Designing a minibinder for Listeria Lmo0612

The target, Lmo0612 protein from Listeria: MEVKILKPCTERSELLYRMHLLSKEISHVFEQQTNMSFTKVEILFHIQQTPGQSQNRLREKLYIDSASITRHLKRMEEQGLIVRKKQDENKRYTYLFLTSAGEAELATLLLEKEKFQNGALEAFSEEEVSALLKSVTKMMNNVEKMEEKLK

The starting binder: DEEREARRIRLRAARRFLRVANELFESAKSKEELRRAFRSVEDILESWYRFFSSPEYREHVGTPSSVRRFKKLIRAVRKIVERQFKDQEKRFR

Computed backbone of the complex, before any changes:
Amino acid sequence: MEVKILKPCTERSELLYRMHLLSKEISHVFEQQTNMSFTKVEILFHIQQTPGQSQNRLREKLYIDSASITRHLKRMEEQGLIVRKKQDENKRYTYLFLTSAGEAELATLLLEKEKFQNGALEAFSEEEVSALLKSVTKMMNNVEKMEEKLK
Amino acid sequence: DEEREARRIRLRAARRFLRVANELFESAKSKEELRRAFRSVEDILESWYRFFSSPEYREHVGTPSSVRRFKKLIRAVRKIVERQFKDQEKRFR
């Protein structure tokens, strides 16, 4: 029976919960400002950074389920933002490229992201941002190690 | 036709970019914030410009005409962005 760790346990118990909520709030507010999902921005950015990557490789990088990424890519192709190319006769490998419209869309969305982060980080010093980034990165590494053990 | 529609799409994209860039400049509360915003806009424009020179675009998506038209548009956008920045600098003299 222990009652002596209430304050430290309270902060730890809230941290992950608040980070989860924050992630949802970021996505919601960003979508309201831009009329665009945060996932769409991530997809366009990764296609720009690695043109010709496969749909499966992109899905793995973004931690998105197969149904969701298929839906996003189909919609983006219908909107003229991307093209999908087959590389072999088996049609198993679909490679992704941005169109000129897709690149233009991404350019504007990156500016909208800049506006959002300036608001979200208002009143943060450079030192505070750096310290927070280091802490979040350490947590991400710890969670990645936990994920590797489940394999 | 398709070429006129493609031109409309390009011009709309440029107008959207310029509007958001100006909003970013207007929201700056210091000369340092404004300079940081300008660098971000310039970096994005440079990436946008270089996209049309990439082999991946030229071989799989674009045509020589599309490459030329977009590069010309981006150069025009850059000039307008530079004017927007200079106008906003006046707030901090």

The site centres on the target helix running from S100 to N118. Binder helices 1 and 2 cover its A104, A107 and L111, with salt bridges to target E105 and K115, while helix 3 reaches the strand residues K85 and F97. All structures and binding outcomes here are computed, not measured.

Each step alters the running best. Swapped residues are the binder's, and the partners they touch are the target's.

1. R16L/V41L/E56M. R16 pairs with target E105, V41 touches L111, and E56 touches P51 and F97. Is this a predicted upgrade? Result: No, a large downgrade. No reliable binding arrangement emerges. Losing arginine's charge may contribute.

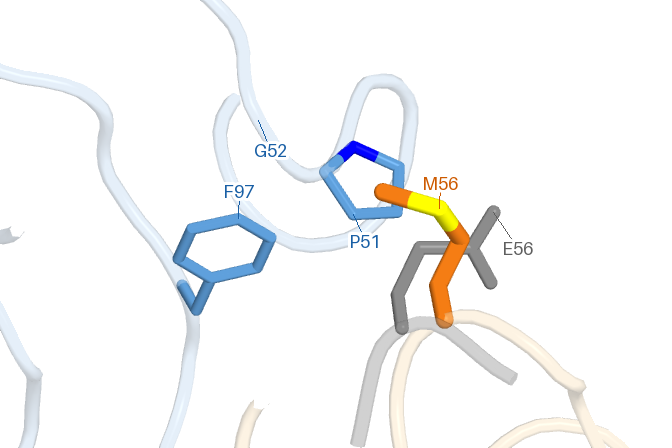
E56M near target P51 and F97, with the old side chain gray, the new one orange and the target blue. In every panel, a dashed line is a polar contact in that particular model; the discussion ignores those that don't recur across predictions.

2. S40D/F51K/F52Y/F70L. S40 hydrogen-bonds to target E114, F51 covers L98, T99 and E103, and F52 and F70 touch S100. Predict which way affinity shifts. Result: Likely far downward. D40 puts negative charge beside E114, a plausible source of repulsion. K51 moves to Q48, while Y52 and L70 stay on S100.

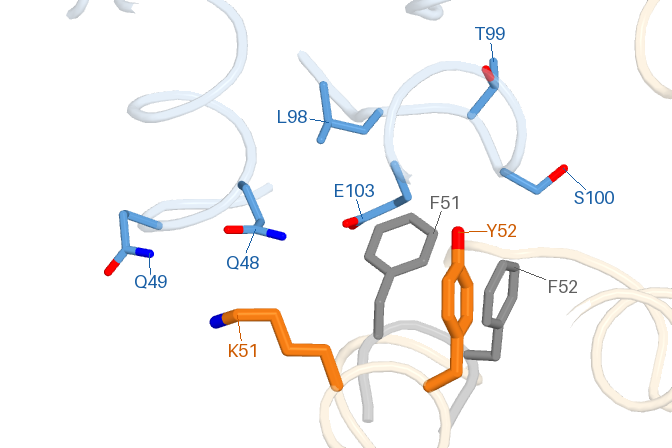
F51K/F52Y with target Q48, L98, S100 and E103.

3. A6E/R10T/H60R/V61R. A6 and R10 lack steady contacts, H60 meets target K85 and F97, and V61 touches T99. Does this variant lose affinity? Result: No, it gains predicted affinity and becomes the running best. E6 hydrogen-bonds to S100's side chain and backbone, T10 touches A104, and R60 bonds to the L98 backbone. R61 only grazes the target. Binder A13 also settles against A104 and T108, so better seating of helix 1 may explain the gain.

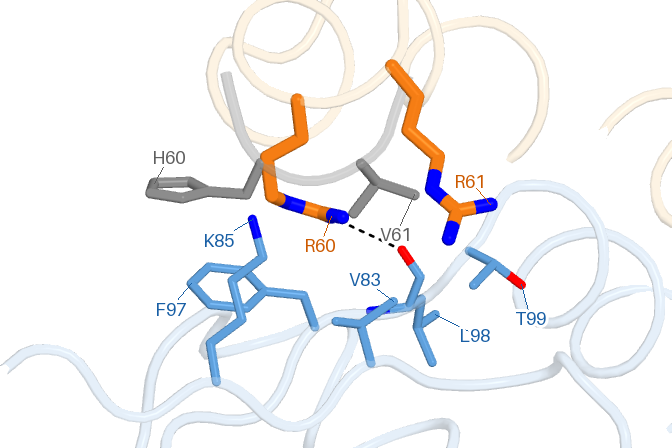
H60R/V61R with target V83, K85, F97, L98 and T99.

4. F17N/E23Q/F51M. F17 covers target A107 and L111, E23 pairs with K115, and F51 spans L98 to S100 and E103. What would you expect for binding strength? Result: A large predicted weakening. N17 hydrogen-bonds to T108, Q23 keeps an uncharged bond to K115, and M51 retains only E103. Polar asparagine is probably a poor cover for this hydrophobic patch.

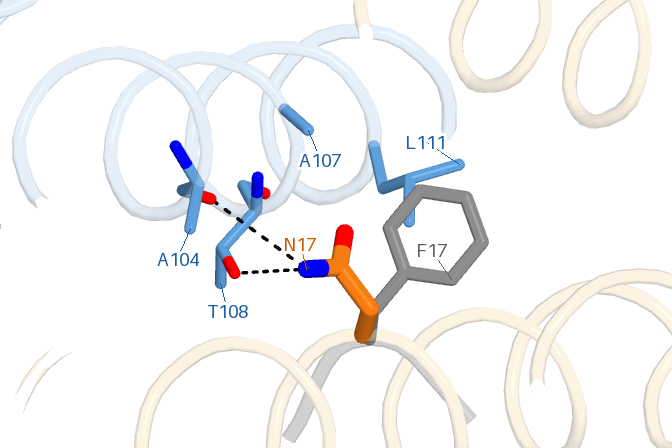
F17N with target A107, T108 and L111.

5. R16E/A21I/F51N/R60L. R16 now pairs with target E112, and A21 grazes L111. F51 and R60 both meet L98. Indicate whether binding rises, falls or holds. Result: It falls steeply in the prediction. I21 rests on L111, but E16 loses the salt bridge, N51 keeps only E103, and L60 cannot hydrogen-bond to L98. Reversing charge near an acidic surface is a likely cost.

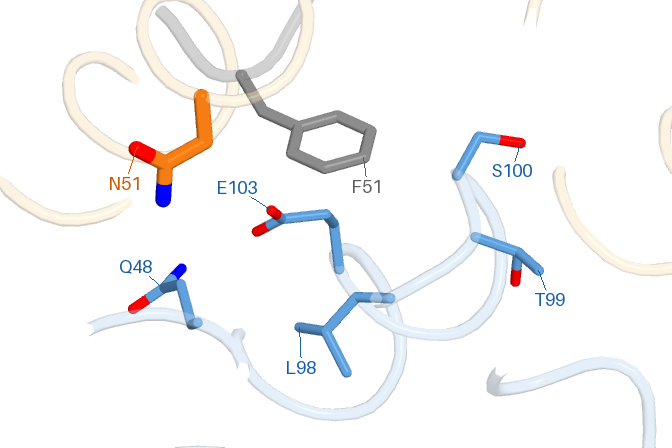
F51N with target L98, T99, S100 and E103.

6. K29R/V41F/R60Q. K29 paired with target E122 in the starting design, V41 touches L111, and R60 meets F97 and L98. Does the binder hold on any differently? Result: Yes, its predicted hold weakens. R29 touches E122 without a salt bridge, and Q60 keeps the L98 bond but leaves F97. F41 only brushes L111 and may be too bulky here.

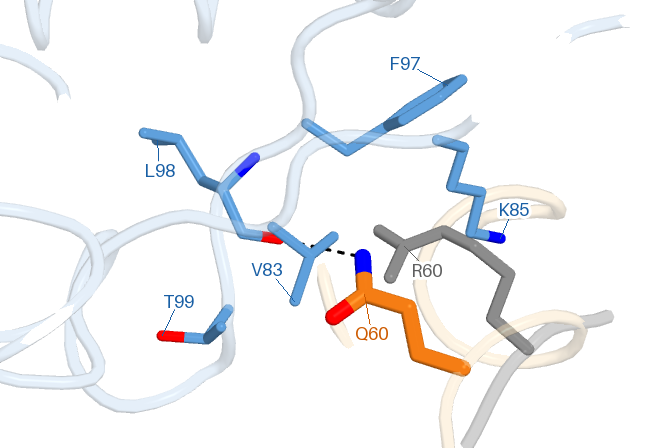
R60Q with target V83, F97 and L98.

7. E6V/V41T/F51V. E6 hydrogen-bonds to target S100, V41 touches L111, and F51 spans L98 to S100 and E103. Is this an upgrade? Result: No, a predicted sideways move, which is not kept. V6 touches only A101, V51 only E103, and T41 stays on L111. New bonds from binder T10 to A101 and R16 to E105 may compensate. Neither E6's bonds nor F51's broad coverage appears indispensable.

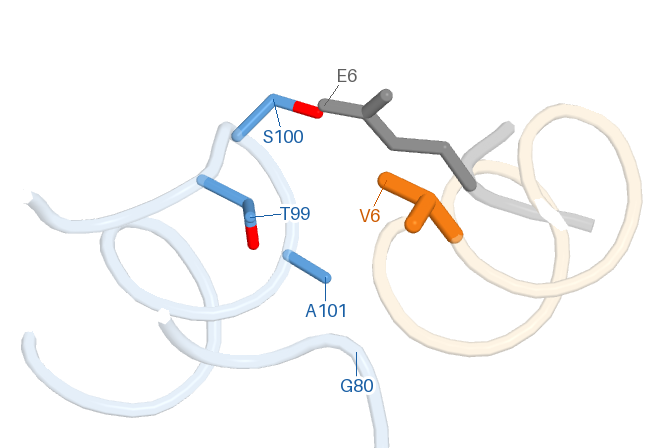
E6V with target S100 and A101.

8. F17L/L24G/F51L. F17 covers target A107 and L111, L24 lies against E114 and K115, and F51 spans L98 to S100 and E103. Which direction does affinity take? Result: Likely sharply downward. The model finds no dependable placement. Every swap shrinks a hydrophobic side chain, and glycine may also destabilize helix 1.

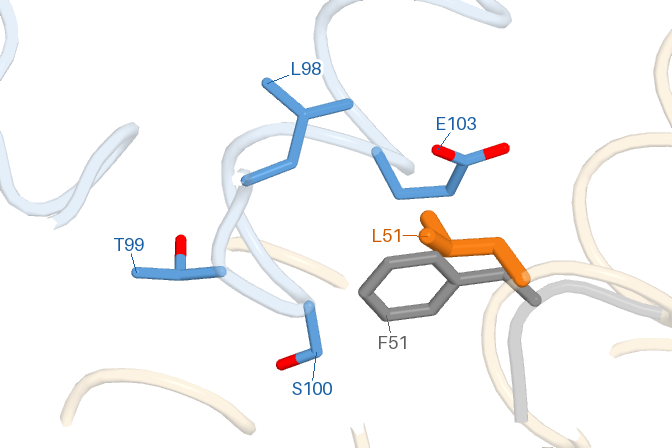
F51L laid onto the earlier design's pose, with target L98, T99, S100 and E103.

9. R16E/L24E/E56I/F70Y. R16 pairs with target E112, L24 touches E114 and K115, E56 meets P51 and F97, and F70 touches S100. Is affinity lost? Result: Yes, predicted affinity drops heavily. I56 keeps its partners, and E24 and Y70 hydrogen-bond to N118 and S100 respectively. However, E16 sits near E112, again suggesting a penalty for acid at this position.

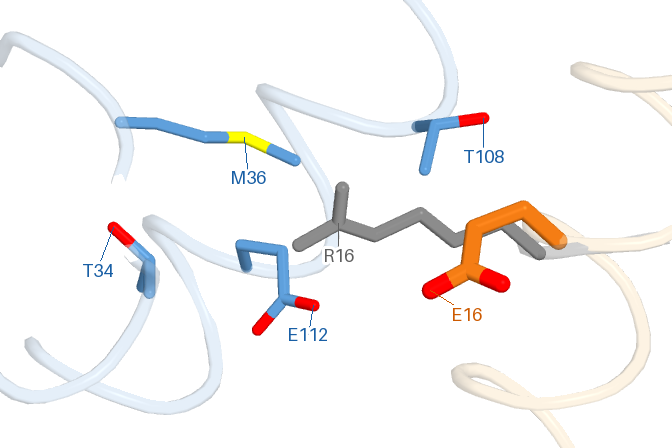
R16E with target T34, M36, T108 and E112.

10. V20T/L24M/V41A. V20 touches target L111 and E112, L24 touches E114 and K115, and V41 touches L111. What might this do to binding? Result: It is predicted to strengthen it, giving a new running best. T20 adds K115 and flexible M24 reaches L111, while A41 only skims L111. Binder R16 pairs with E105 as well as E112, and F17 gains T108. The swaps together may let helix 1 fit more closely.

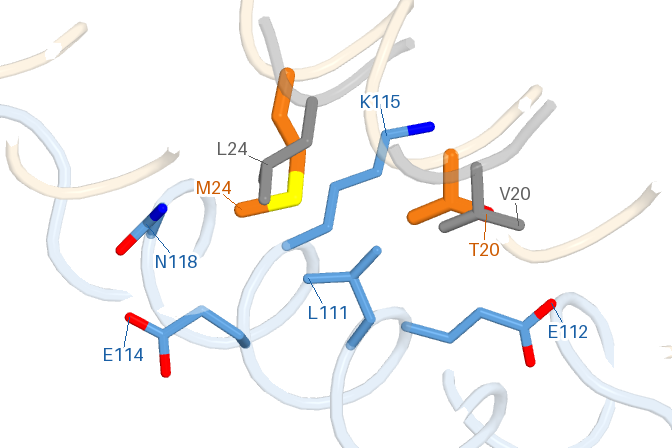
L24M/V20T with target L111, E112, E114 and K115.

11. R16V/E23D/W48M/Y57R. R16 pairs with target E105 and E112, E23 with K115. W48 covers E103, A104 and A107, and Y57 touches S100. Is binding raised, lowered or preserved? Result: Lowered, by prediction. D23 keeps its salt bridge, but V16 can form none, M48 loses E103, and R57 leaves S100. Lost charge pairing and aromatic surface could both matter.

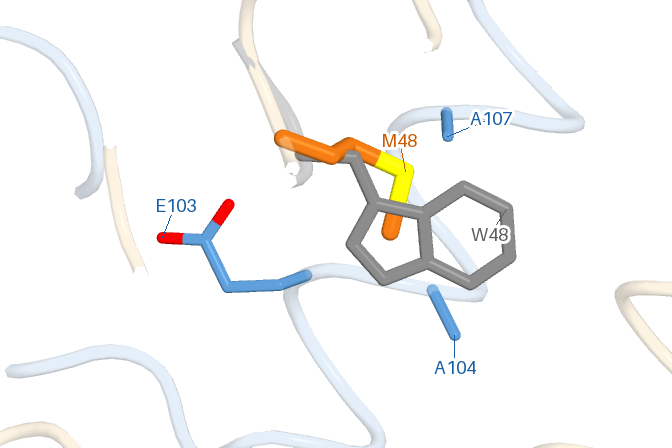
W48M with target E103, A104 and A107.

12. E6M/F17L/M24Q/F51Q. E6 bonds to target S100 and A101, F17 and M24 share L111, and F51 spans L98 to S100 and E103. Does the binder's hold change? Result: Yes, the modelled hold is far weaker. No trustworthy complex forms. Since positions 6 and 51 tolerated change in step 7, thinner hydrophobic cover over L111 is a reasonable suspect.

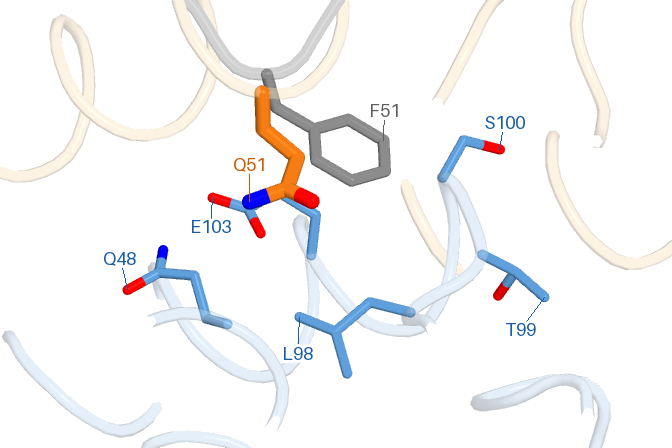
F51Q laid onto the earlier design's pose, with target L98, T99, S100 and E103.

13. K31E/W48M/R78A. K31 and R78 have no lasting target contact, while W48 covers target E103, A104 and A107. Is this an upgrade? Result: No, a predicted downgrade. E31 and A78 remain unengaged. M48 keeps tryptophan's partners, but binder F51 slips off L98, T99 and S100. The large ring may brace this region, though the other swaps could act indirectly.

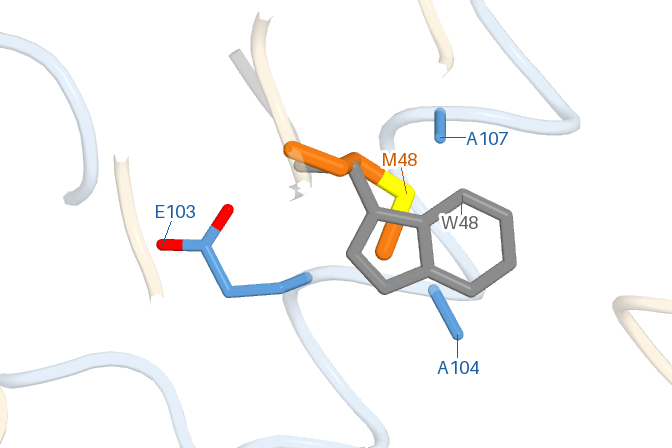
W48M beside target E103, A104 and A107.

14. R16Y/F17D/S47H. R16 pairs with target E105 and E112, F17 covers A107, T108 and L111, and S47 hydrogen-bonds to Q48. Predict the shift in affinity. Result: Likely a steep drop. The binder's position becomes uncertain. Removing the positive charge and putting an acid against the hydrophobic patch could each be costly.

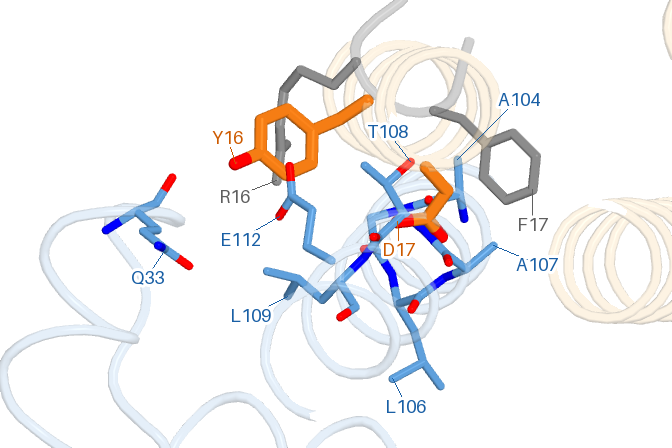
R16Y/F17D laid onto the earlier design's pose, with target E105, A107, T108 and E112.

15. E6D/A13R/I44T/Y57F. E6 and Y57 meet target S100, A13 sits against A104 and T108, and I44 covers A107, L110 and L111. Does affinity suffer? Result: Yes, the predicted loss is large. No convincing bound structure appears. Arginine may not fit alanine's tight space, and threonine offers less hydrophobic surface than isoleucine.

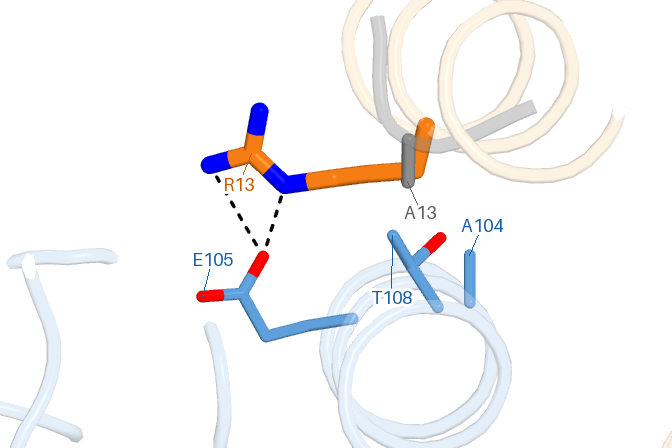
A13R with target A104, E105 and T108.

16. E5R/S47E/Q88E. E5 and Q88 lack steady contacts, and S47 hydrogen-bonds to target Q48. What would you expect this to do to binding? Result: Probably little, says the prediction, and the running best stays. R5 bonds to the E78 backbone, E47 only brushes Q48 and E103, and E88 remains unengaged. Gains and losses at the rim may cancel.

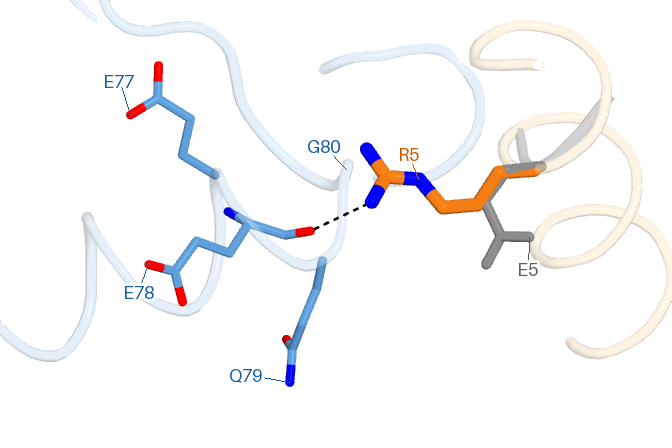
E5R with target E77, E78 and Q79.

The best design overall comes from step 10. It carries A6E/R10T/H60R/V61R plus V20T/L24M/V41A, and has a confidently modelled interface with better predicted binding than the start.

Its sequence: DEEREERRITLRAARRFLRTANEMFESAKSKEELRRAFRSAEDILESWYRFFSSPEYRERRGTPSSVRRFKKLIRAVRKIVERQFKDQEKRFR

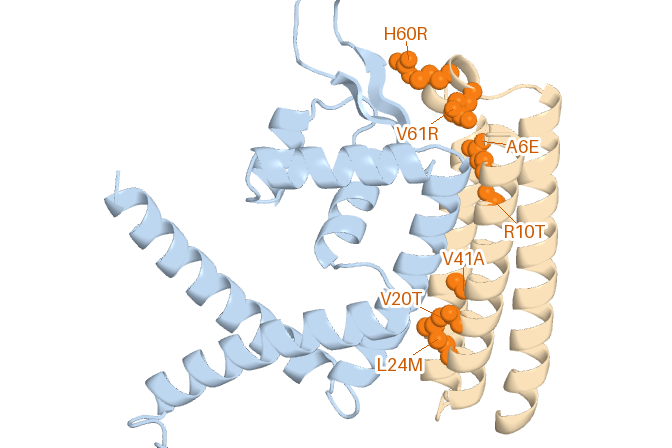
The final complex, with the target pale blue, the binder pale orange and the changed side chains as orange spheres.

What does this target want? The predictions favor hydrophobic cover over target A104, A107, L110 and L111, supplied by binder F17, M24, I44 and W48, with compact side chains at binder positions 10, 13, 20 and 41. Around that core they favor complementary charges: binder R16 toward target E105 and E112, and an acid at 23 toward K115. Binder E6 and R60 suit the region from target F97 to A101, though E6 appears replaceable, as does binder S47. Aromatic F51 is the safer choice, although one variant tolerates valine.

The predictions argue against acids at binder positions 16 and 40, smaller or polar replacements at 17 and 44, methionine at 48, and bulk at 13 or 41. Because every step combines swaps, each of these preferences is an inference.